Side-chain swaps in a minibinder against a Vibrio hydrogenase maturation protease

The target was a hydrogenase maturation protease from Vibrio, and the binder was an 85-residue minibinder.

Target sequence: MINIICFGNPLCADDGAGHAVFQQLKSTLESEPELESHIQLFYGGNSGQRALPYFMNCSDVIVVDALLDRGAPSPGRIYRLDADDLDDIDDERESIGFSTHILALPQSWRLLKELKNTLPALTVFAIEIADTTLYREGLSREVQEATCSVTQKIIRQCKELMCSE

Starting binder sequence: GTFEITIESEGRYARITRRNLDDPDDVVVVRLDYRGLLNVSPEERAEIEQREDTPTFTIVGPTEDEEVLIIWDAFLDFIERLANQ

In silico complex, binder last:
Amino acid sequence: MINIICFGNPLCADDGAGHAVFQQLKSTLESEPELESHIQLFYGGNSGQRALPYFMNCSDVIVVDALLDRGAPSPGRIYRLDADDLDDIDDERESIGFSTHILALPQSWRLLKELKNTLPALTVFAIEIADTTLYREGLSREVQEATCSVTQKIIRQCKELMCSE
Amino acid sequence: GTFEITIESEGRYARITRRNLDDPDDVVVVRLDYRGLLNVSPEERAEIEQREDTPTFTIVGPTEDEEVLIIWDAFLDFIERLANQ
Repeated sequence: MINIICFGNPLCADDGAGHAVFQQLKSTLESEPELESHIQLFYGGNSGQRALPYFMNCSDVIVVDALLDRGAPSPGRIYRLDADDLDDIDDERESIGFSTHILALPQSWRLLKELKNTLPALTVFAIEIADTTLYREGLSREVQEATCSVTQKIIRQCKELMCSE
Repeated sequence: GTFEITIESEGRYARITRRNLDDPDDVVVVRLDYRGLLNVSPEERAEIEQREDTPTFTIVGPTEDEEVLIIWDAFLDFIERLANQ
């Protein structure tokens, strides 16, 4: 079973990127019932601190979120991270400009590692954003294009996982 | 089975000690960085990190597949206590 969890707020401009991926995945899965039977698709909203249940009872987990870079932003840039990359995110440099939706992920994953004998394979797709204007719906062009690309990467990954069962 | 969780502040970390009460050799210690999960000002965060007289938080619960969820919720409660102290 593959779990996919998308975070984001569609009322806050580009912070709606994960919601857009969720909607695109939902639409795609409705037309591909064999693929859908292997996938549990979740929308986590803004509740990244409470995401731990989504990592349970699956062989693979895919997380989608937006990313604010502290430096010179590159909206629409896509990052693909795995479990090993989470330790790098939890750097001593006290990073604070990251999306609040996944700030809890490194610590919750660390807890899973210490208490569970088996872990799902973890993939995180992060879409870099810049515009988080409150109460404004709609994605910038670059972020909209990135959501489409991430959706296709996720579908491809899920199909590959099904073939390796 | 039954576990006991003790959570203590250790600078920028919460030190979580999980003891299996049915197997005294089964003890796990995990250090989780709580700084990114505190919803307080930077000045308050710095003050919290340097406190030496912080509360100890203890929970007893069943050793089941959902044990990790109980511990995570306890960690979040511990963070809220730190912020509201």

The site on the target combined a largely helical, nonpolar patch (Leu52, Pro53, Met56, Ala104, Leu111, Leu112 and Leu115) with polar residues such as Gln49, Gln107, Arg110 and Lys116. The starting binder faced it mainly with its second helix, its third strand and the loop after that strand. All structures and outcomes here were computed rather than measured.

1. The first variant combined I71T and L76V in the binder's second helix, and predicted affinity fell sharply from that of the start. Ile71 had rested against target Leu111, and Leu76 against target Gln49. The variant could not be placed reliably on the target. Both new side chains are smaller and poor helix formers, so lost packing or a less stable helix may have been responsible.

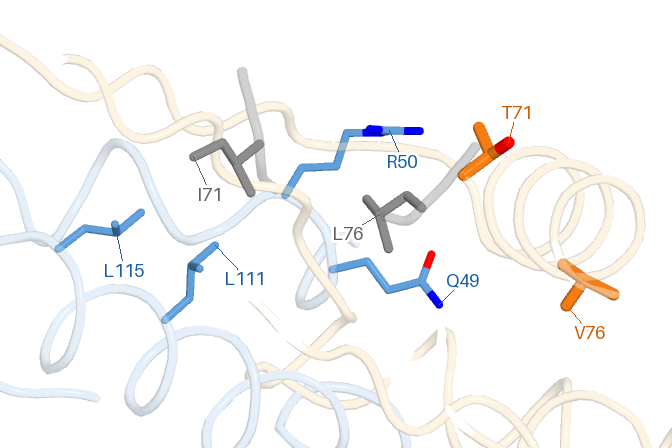
I71T and L76V laid onto the earlier pose near target Gln49, Arg50, Leu111 and Leu115, with old side chains gray, new ones orange and target residues blue. These views use one predicted model apiece and draw its polar contacts as dashes; the text follows the consensus of the predictions, so the two can differ.

2. With R35Q in the loop and W72F in the second helix, predicted affinity held about level, and the starting design was retained. Gln35 gave up the arginine's salt bridge to target Glu94. Phe72 lost the tryptophan's hydrogen bond to the backbone of target Gln49 but still met target Leu52, Ala104, Gln107, Ser108 and Leu111. This suggested that aromatic packing mattered more than that bond, although a new hydrogen bond from binder Glu64 to target Asn117 may have compensated.

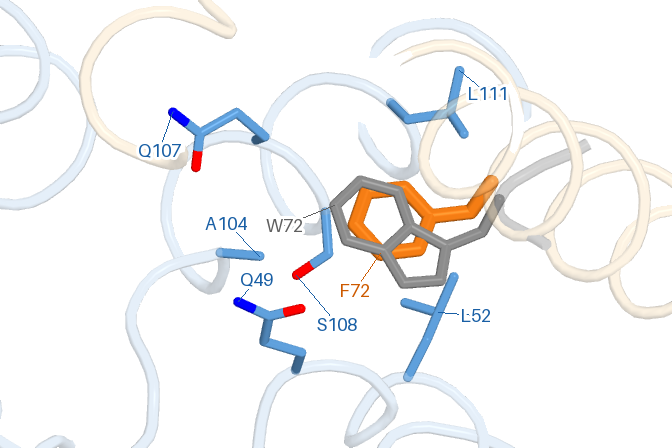
W72F among target Gln49, Leu52, Ala104, Gln107, Ser108 and Leu111.

3. L32A in the third strand and L69K in the second helix were together expected to hurt badly. Leu32 had lain along target Gln107 and Arg110, while Leu69 covered target Leu52 and Pro53. No dependable pose emerged. Alanine removed bulk and lysine brought a charge toward a nonpolar surface, and either could have caused the loss.

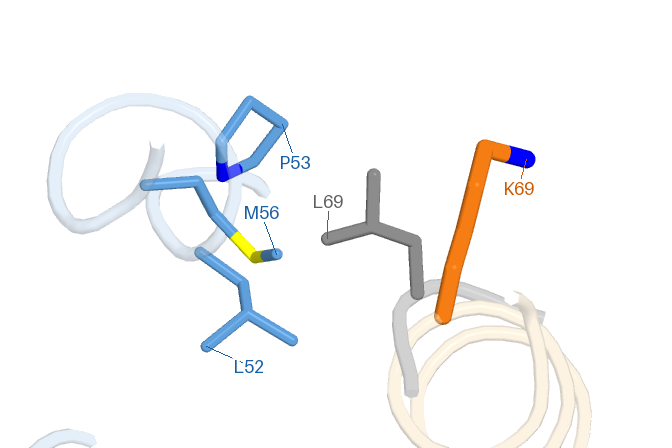
L69K beside target Leu52, Pro53 and Met56.

4. Pairing R31W in the third strand with L76D in the second helix lowered predicted affinity steeply. Arg31 had only grazed target Gln107 and Arg110, and Leu76 had leaned on target Gln49. The variant's placement was uncertain. Aspartate offers little nonpolar surface and is costly to bury, but the bulky tryptophan could not be excluded as a cause.

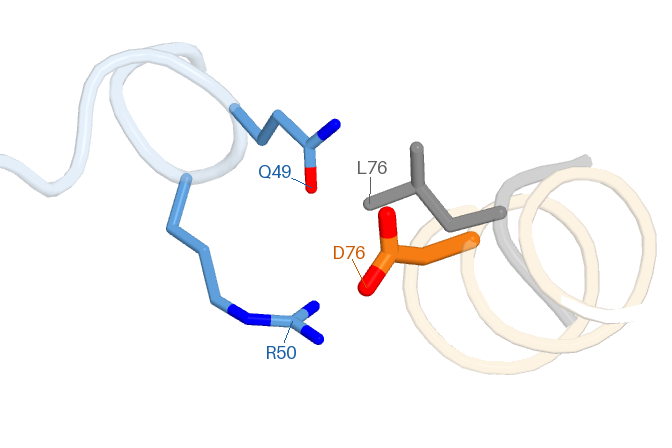
L76D laid onto the earlier pose, with target Gln49 and Arg50.

5. R31S in the third strand came with I59L in the fourth, and predicted affinity rose, making this the best design so far. Ser31 only brushed target Arg110, and neither residue at binder position 59 made lasting contact with the target. Salt bridges appeared elsewhere, from binder Arg35 to target Glu92 and from binder Asp65 to target Lys116. The benefit was presumably indirect and could not be assigned to either swap. Both were carried forward.

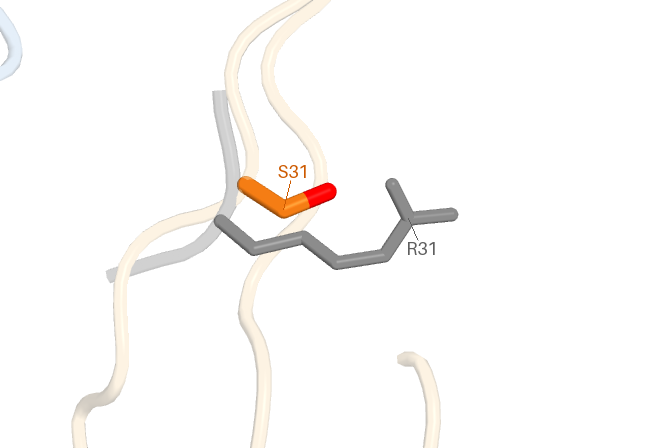
R31S, with no target residue near enough to be drawn.

6. For D33S in the third strand and V68D in the second helix, predicted affinity fell a long way. Asp33 had hydrogen-bonded through its backbone to target Gln107, and Val68 had nestled among target Met56, Leu111, Leu112 and Leu115. The variant had no trustworthy pose. Serine can in principle keep a backbone bond, so a carboxylate in that hydrophobic cluster seemed the likelier problem.

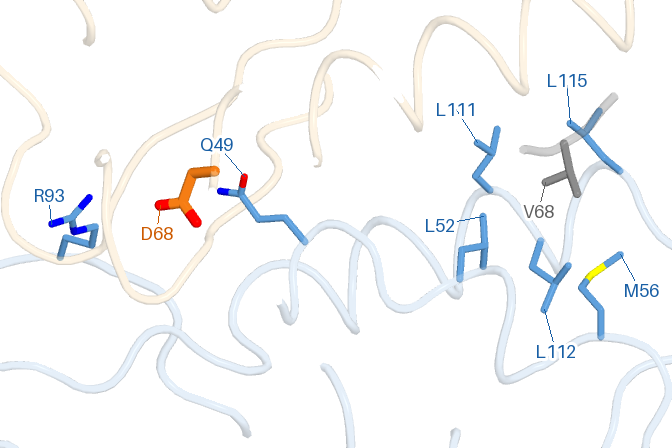
V68D laid onto the earlier pose, with target Gln49, Leu52, Met56, Arg93, Leu111, Leu112 and Leu115.

7. The variant carrying R35Q and V68Q showed a large fall in predicted affinity. It removed the binder arginine that paired with target Glu92 and the valine within the target's leucine cluster, and no clear binding arrangement was found. R35Q had been tolerated in variant 2, which pointed toward Gln68. Even an uncharged polar side chain seemed ill suited there.

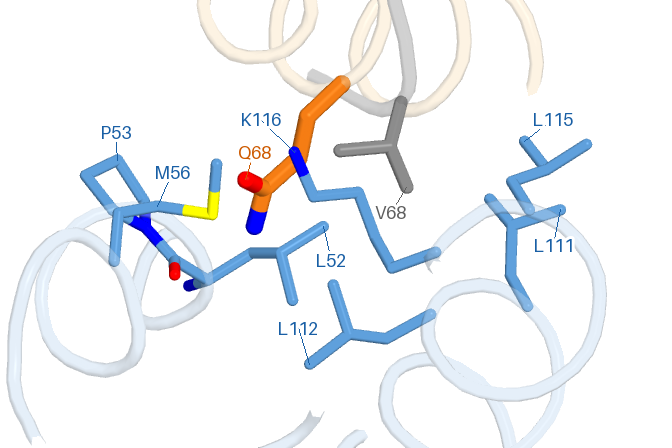
V68Q laid onto the earlier pose, with target Leu52, Pro53, Met56, Leu111, Leu112, Leu115 and Lys116.

8. R18Y in the second strand and E67D in the second helix were expected to hurt. Arg18 had rested on target Leu115, whereas Tyr18 found no regular partner. Asp67 traded the glutamate's faint touch on that leucine for a salt bridge to target Lys116. Binder Glu66 also reached this lysine, but Asp65 lost its bridge to it, and Leu32 left target Gln107. The acidic residues may simply have exchanged a partner while packing was lost.

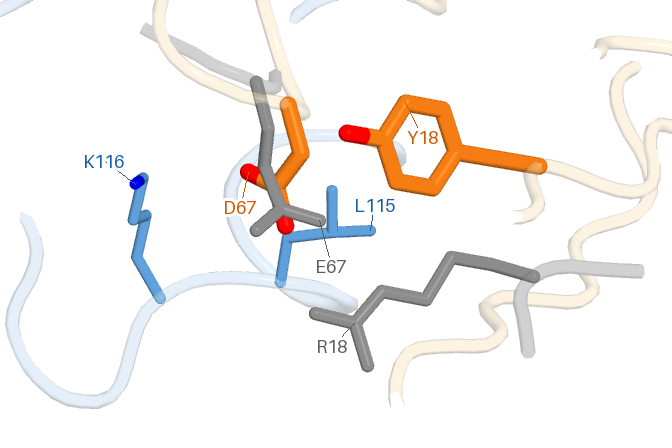
E67D and R18Y with target Leu115 and Lys116.

9. When E67D was combined with L69V in the same helix, predicted affinity fell. Asp67 again paired with target Lys116, Val69 still reached target Leu52 and Pro53, and binder Val68 gained contact with target Leu52 and Lys116. The contacts did not explain the decline. One possibility was that aspartate and valine both favor a helix less than the residues they replaced.

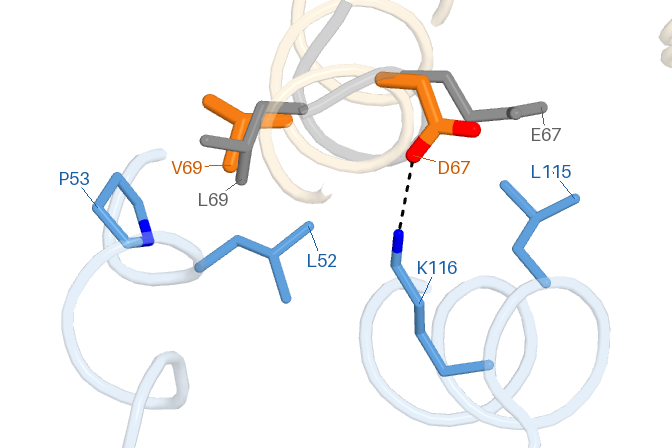
L69V and E67D with target Leu52, Pro53, Leu115 and Lys116.

10. L69V together with L76Y sent predicted affinity far below that of the best design so far. Here Val69 kept target Pro53 but lost target Leu52, while Tyr76 stayed against target Gln49. The bridge from binder Arg35 to target Glu92 also disappeared. The larger fall than in variant 9 hinted that tyrosine fitted poorly at position 76, though neither swap was tested alone.

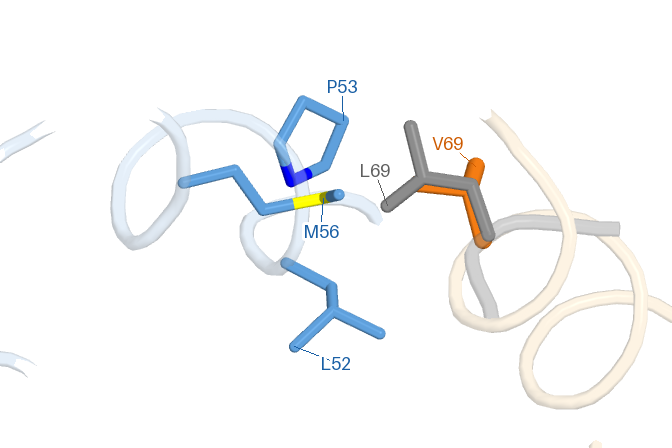
L69V beside target Leu52, Pro53 and Met56.

11. L38V in the loop and L76Q in the second helix left predicted affinity essentially unchanged, and neither was kept. Binder position 38 had no persistent target contact before or after. Gln76 only skimmed target Gln49, while binder Glu64 gained hydrogen bonding to target Asn117. Close packing at position 76 thus appeared dispensable, so its loss alone was unlikely to explain the earlier falls involving that position.

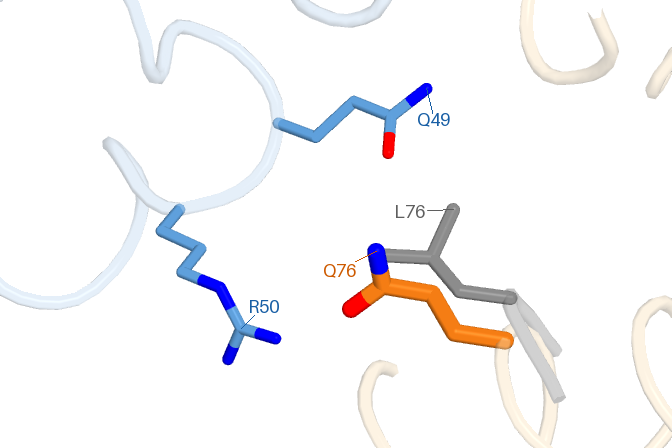
L76Q near target Gln49 and Arg50.

12. The neighboring helix swaps W72T and D73Y were expected to hurt severely. Of the tryptophan's broad footprint, Thr72 retained only target Leu52. Tyr73 lay against target Arg50 and Pro53, replacing the aspartate's salt bridge to that arginine. Threonine was probably too small to fill the space left by the ring, although the lost charge pair may have contributed.

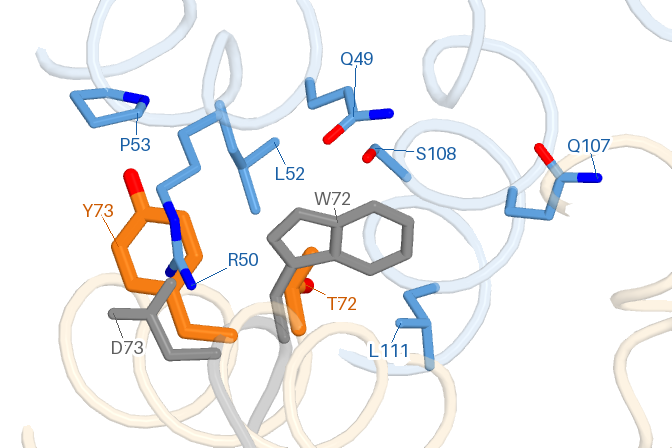
W72T and D73Y with target Gln49, Arg50, Leu52, Pro53, Gln107, Ser108 and Leu111.

13. With D33N and W72Q, predicted affinity dropped heavily. Asn33 kept its backbone bond to target Gln107 and added a hydrogen bond to the backbone of target Asp90. Gln72 preserved the bond to the backbone of target Gln49, gained one to target Ser108 and still touched target Leu52 and Leu111, but no longer covered target Ala104 or Gln107. Set beside the tolerated phenylalanine, this suggested that hydrogen bonds could not replace a broad aromatic face.

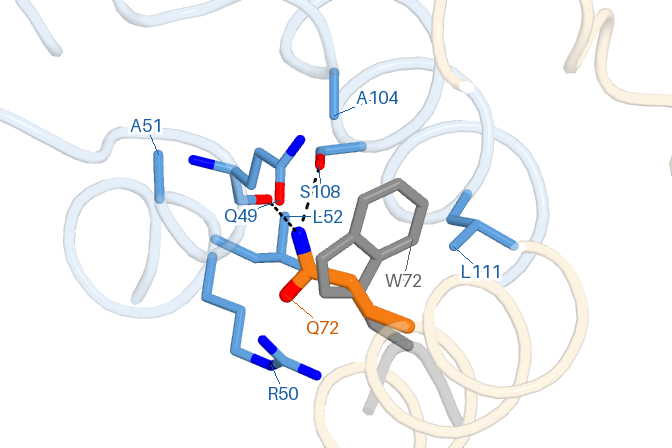
W72Q among target Gln49, Arg50, Ala51, Leu52, Ala104, Ser108 and Leu111.

14. P55H in the fourth strand and D77E in the second helix were expected to help, and both were carried forward in the new best design so far. Neither position engaged the target consistently, before or after. Elsewhere, the backbone of binder Leu37 bonded to target Gln49, and Glu64 met target Lys116 and Asn117, while some contact with target Leu111 and Leu115 was lost. Removing a strand proline or placing glutamate in a helix might have steadied the fold, but their contributions were not separated.

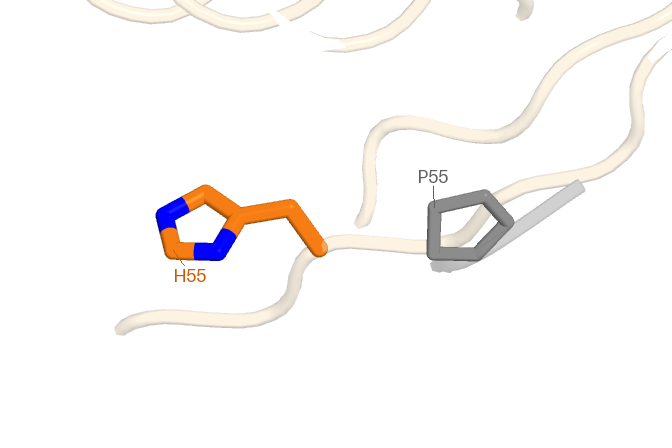
P55H with the old binder laid onto the new pose and no target residue close enough to be drawn.

15. E67M and W72S, both in the second helix, produced a steep fall in predicted affinity. Met67 lost the glutamate's marginal contact with target Leu115, and Ser72 scarcely reached target Leu52 and Leu111. The binder shifted, and its Leu37 let go of target Gln49 and Ala104. As in variants 12 and 13, the missing ring was the most plausible cause.

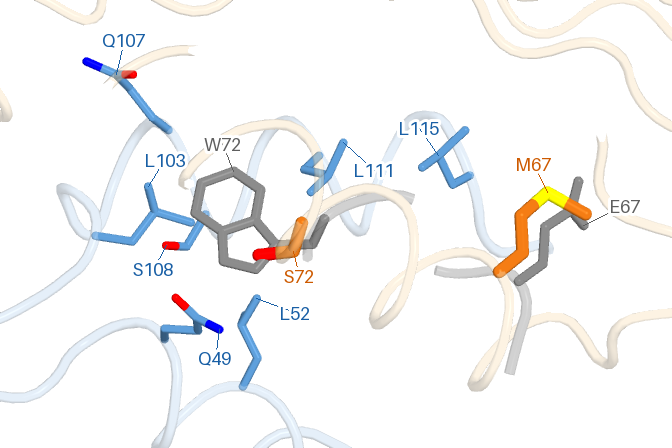
W72S and E67M with target Gln49, Leu52, Leu103, Gln107, Ser108, Leu111 and Leu115.

16. After V30M and D33E in the third strand, predicted affinity stayed about the same, and the swaps were not adopted. Val30 had touched target Arg110 and Glu114, whereas the longer Met30 reached target Leu111, Glu114 and Leu115. Glu33 kept its backbone bond to target Gln107 but sat near the like charge of target Asp90. That repulsion, with lost contacts at binder Leu32 and Leu37, may have cancelled the added packing.

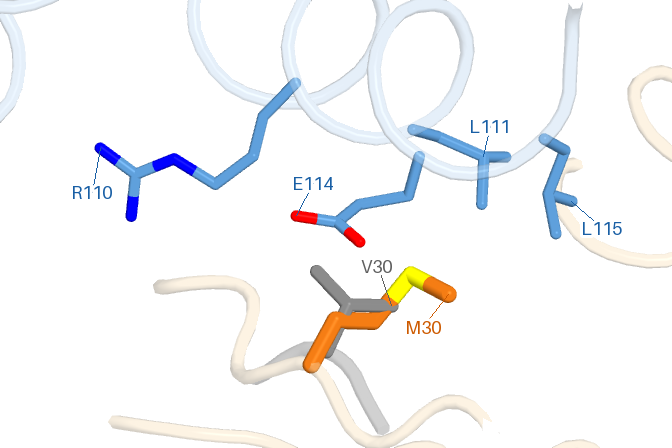
V30M beside target Arg110, Leu111, Glu114 and Leu115.

17. D33W in the third strand and D65Y in the second helix were expected to hurt greatly. Asp33 had supplied the backbone bond to target Gln107, and Asp65 had touched target Met56 while pairing with target Lys116. The variant could not be positioned with confidence. Tyrosine cannot keep that salt bridge, and either large ring might have crowded the interface.

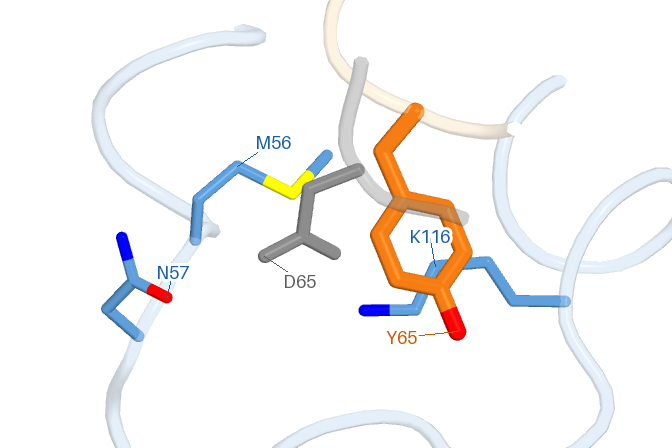
D65Y near target Met56, Asn57 and Lys116.

The best design overall was variant 14, which carried R31S, P55H, I59L and D77E. Its predicted affinity was far above that of the start, and its interface was modelled with confidence.

Final binder sequence: GTFEITIESEGRYARITRRNLDDPDDVVVVSLDYRGLLNVSPEERAEIEQREDTHTFTLVGPTEDEEVLIIWDAFLEFIERLANQ

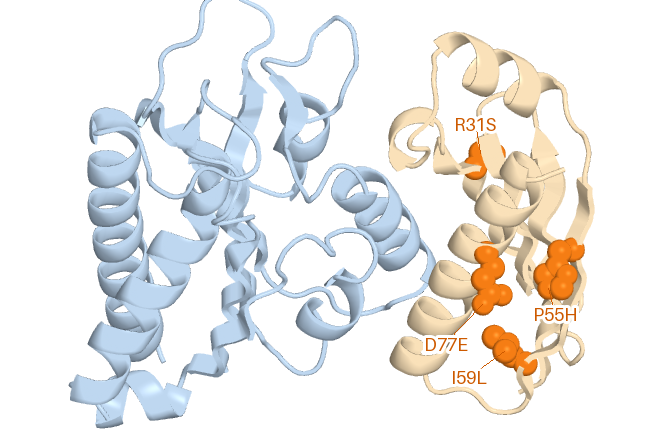
The whole final complex, with the target pale blue, the binder pale orange and side chains that differ from the start as orange spheres.

For this target, the predictions favored a binder helix with a nonpolar face. It had an aromatic residue at position 72 (tryptophan, with phenylalanine tolerated) between target Leu52 and Leu111, valine at 68 against target Met56, Leu112 and Leu115, leucine at 69 over target Leu52 and Pro53, and isoleucine at 71 on target Leu111. Because swaps came in pairs, the evidence was firmest at the repeatedly varied positions 68 and 72. At the edges, the favored design set acidic Glu64 and Asp65 beside target Asn117 and Lys116, and laid Val30, Leu32 and the Asp33 backbone along target Glu114, Arg110 and Gln107. Binder position 76 accepted leucine or glutamine.

The predictions disfavored variants with polar residues at binder position 68, small or polar nonaromatic ones at 72, lysine or valine at 69, or valine, aspartate or tyrosine at 76. Extra salt bridges and hydrogen bonds did not reliably help. The predicted gains came from swaps at or beyond the margin of the interface, with the central nonpolar residues left in place.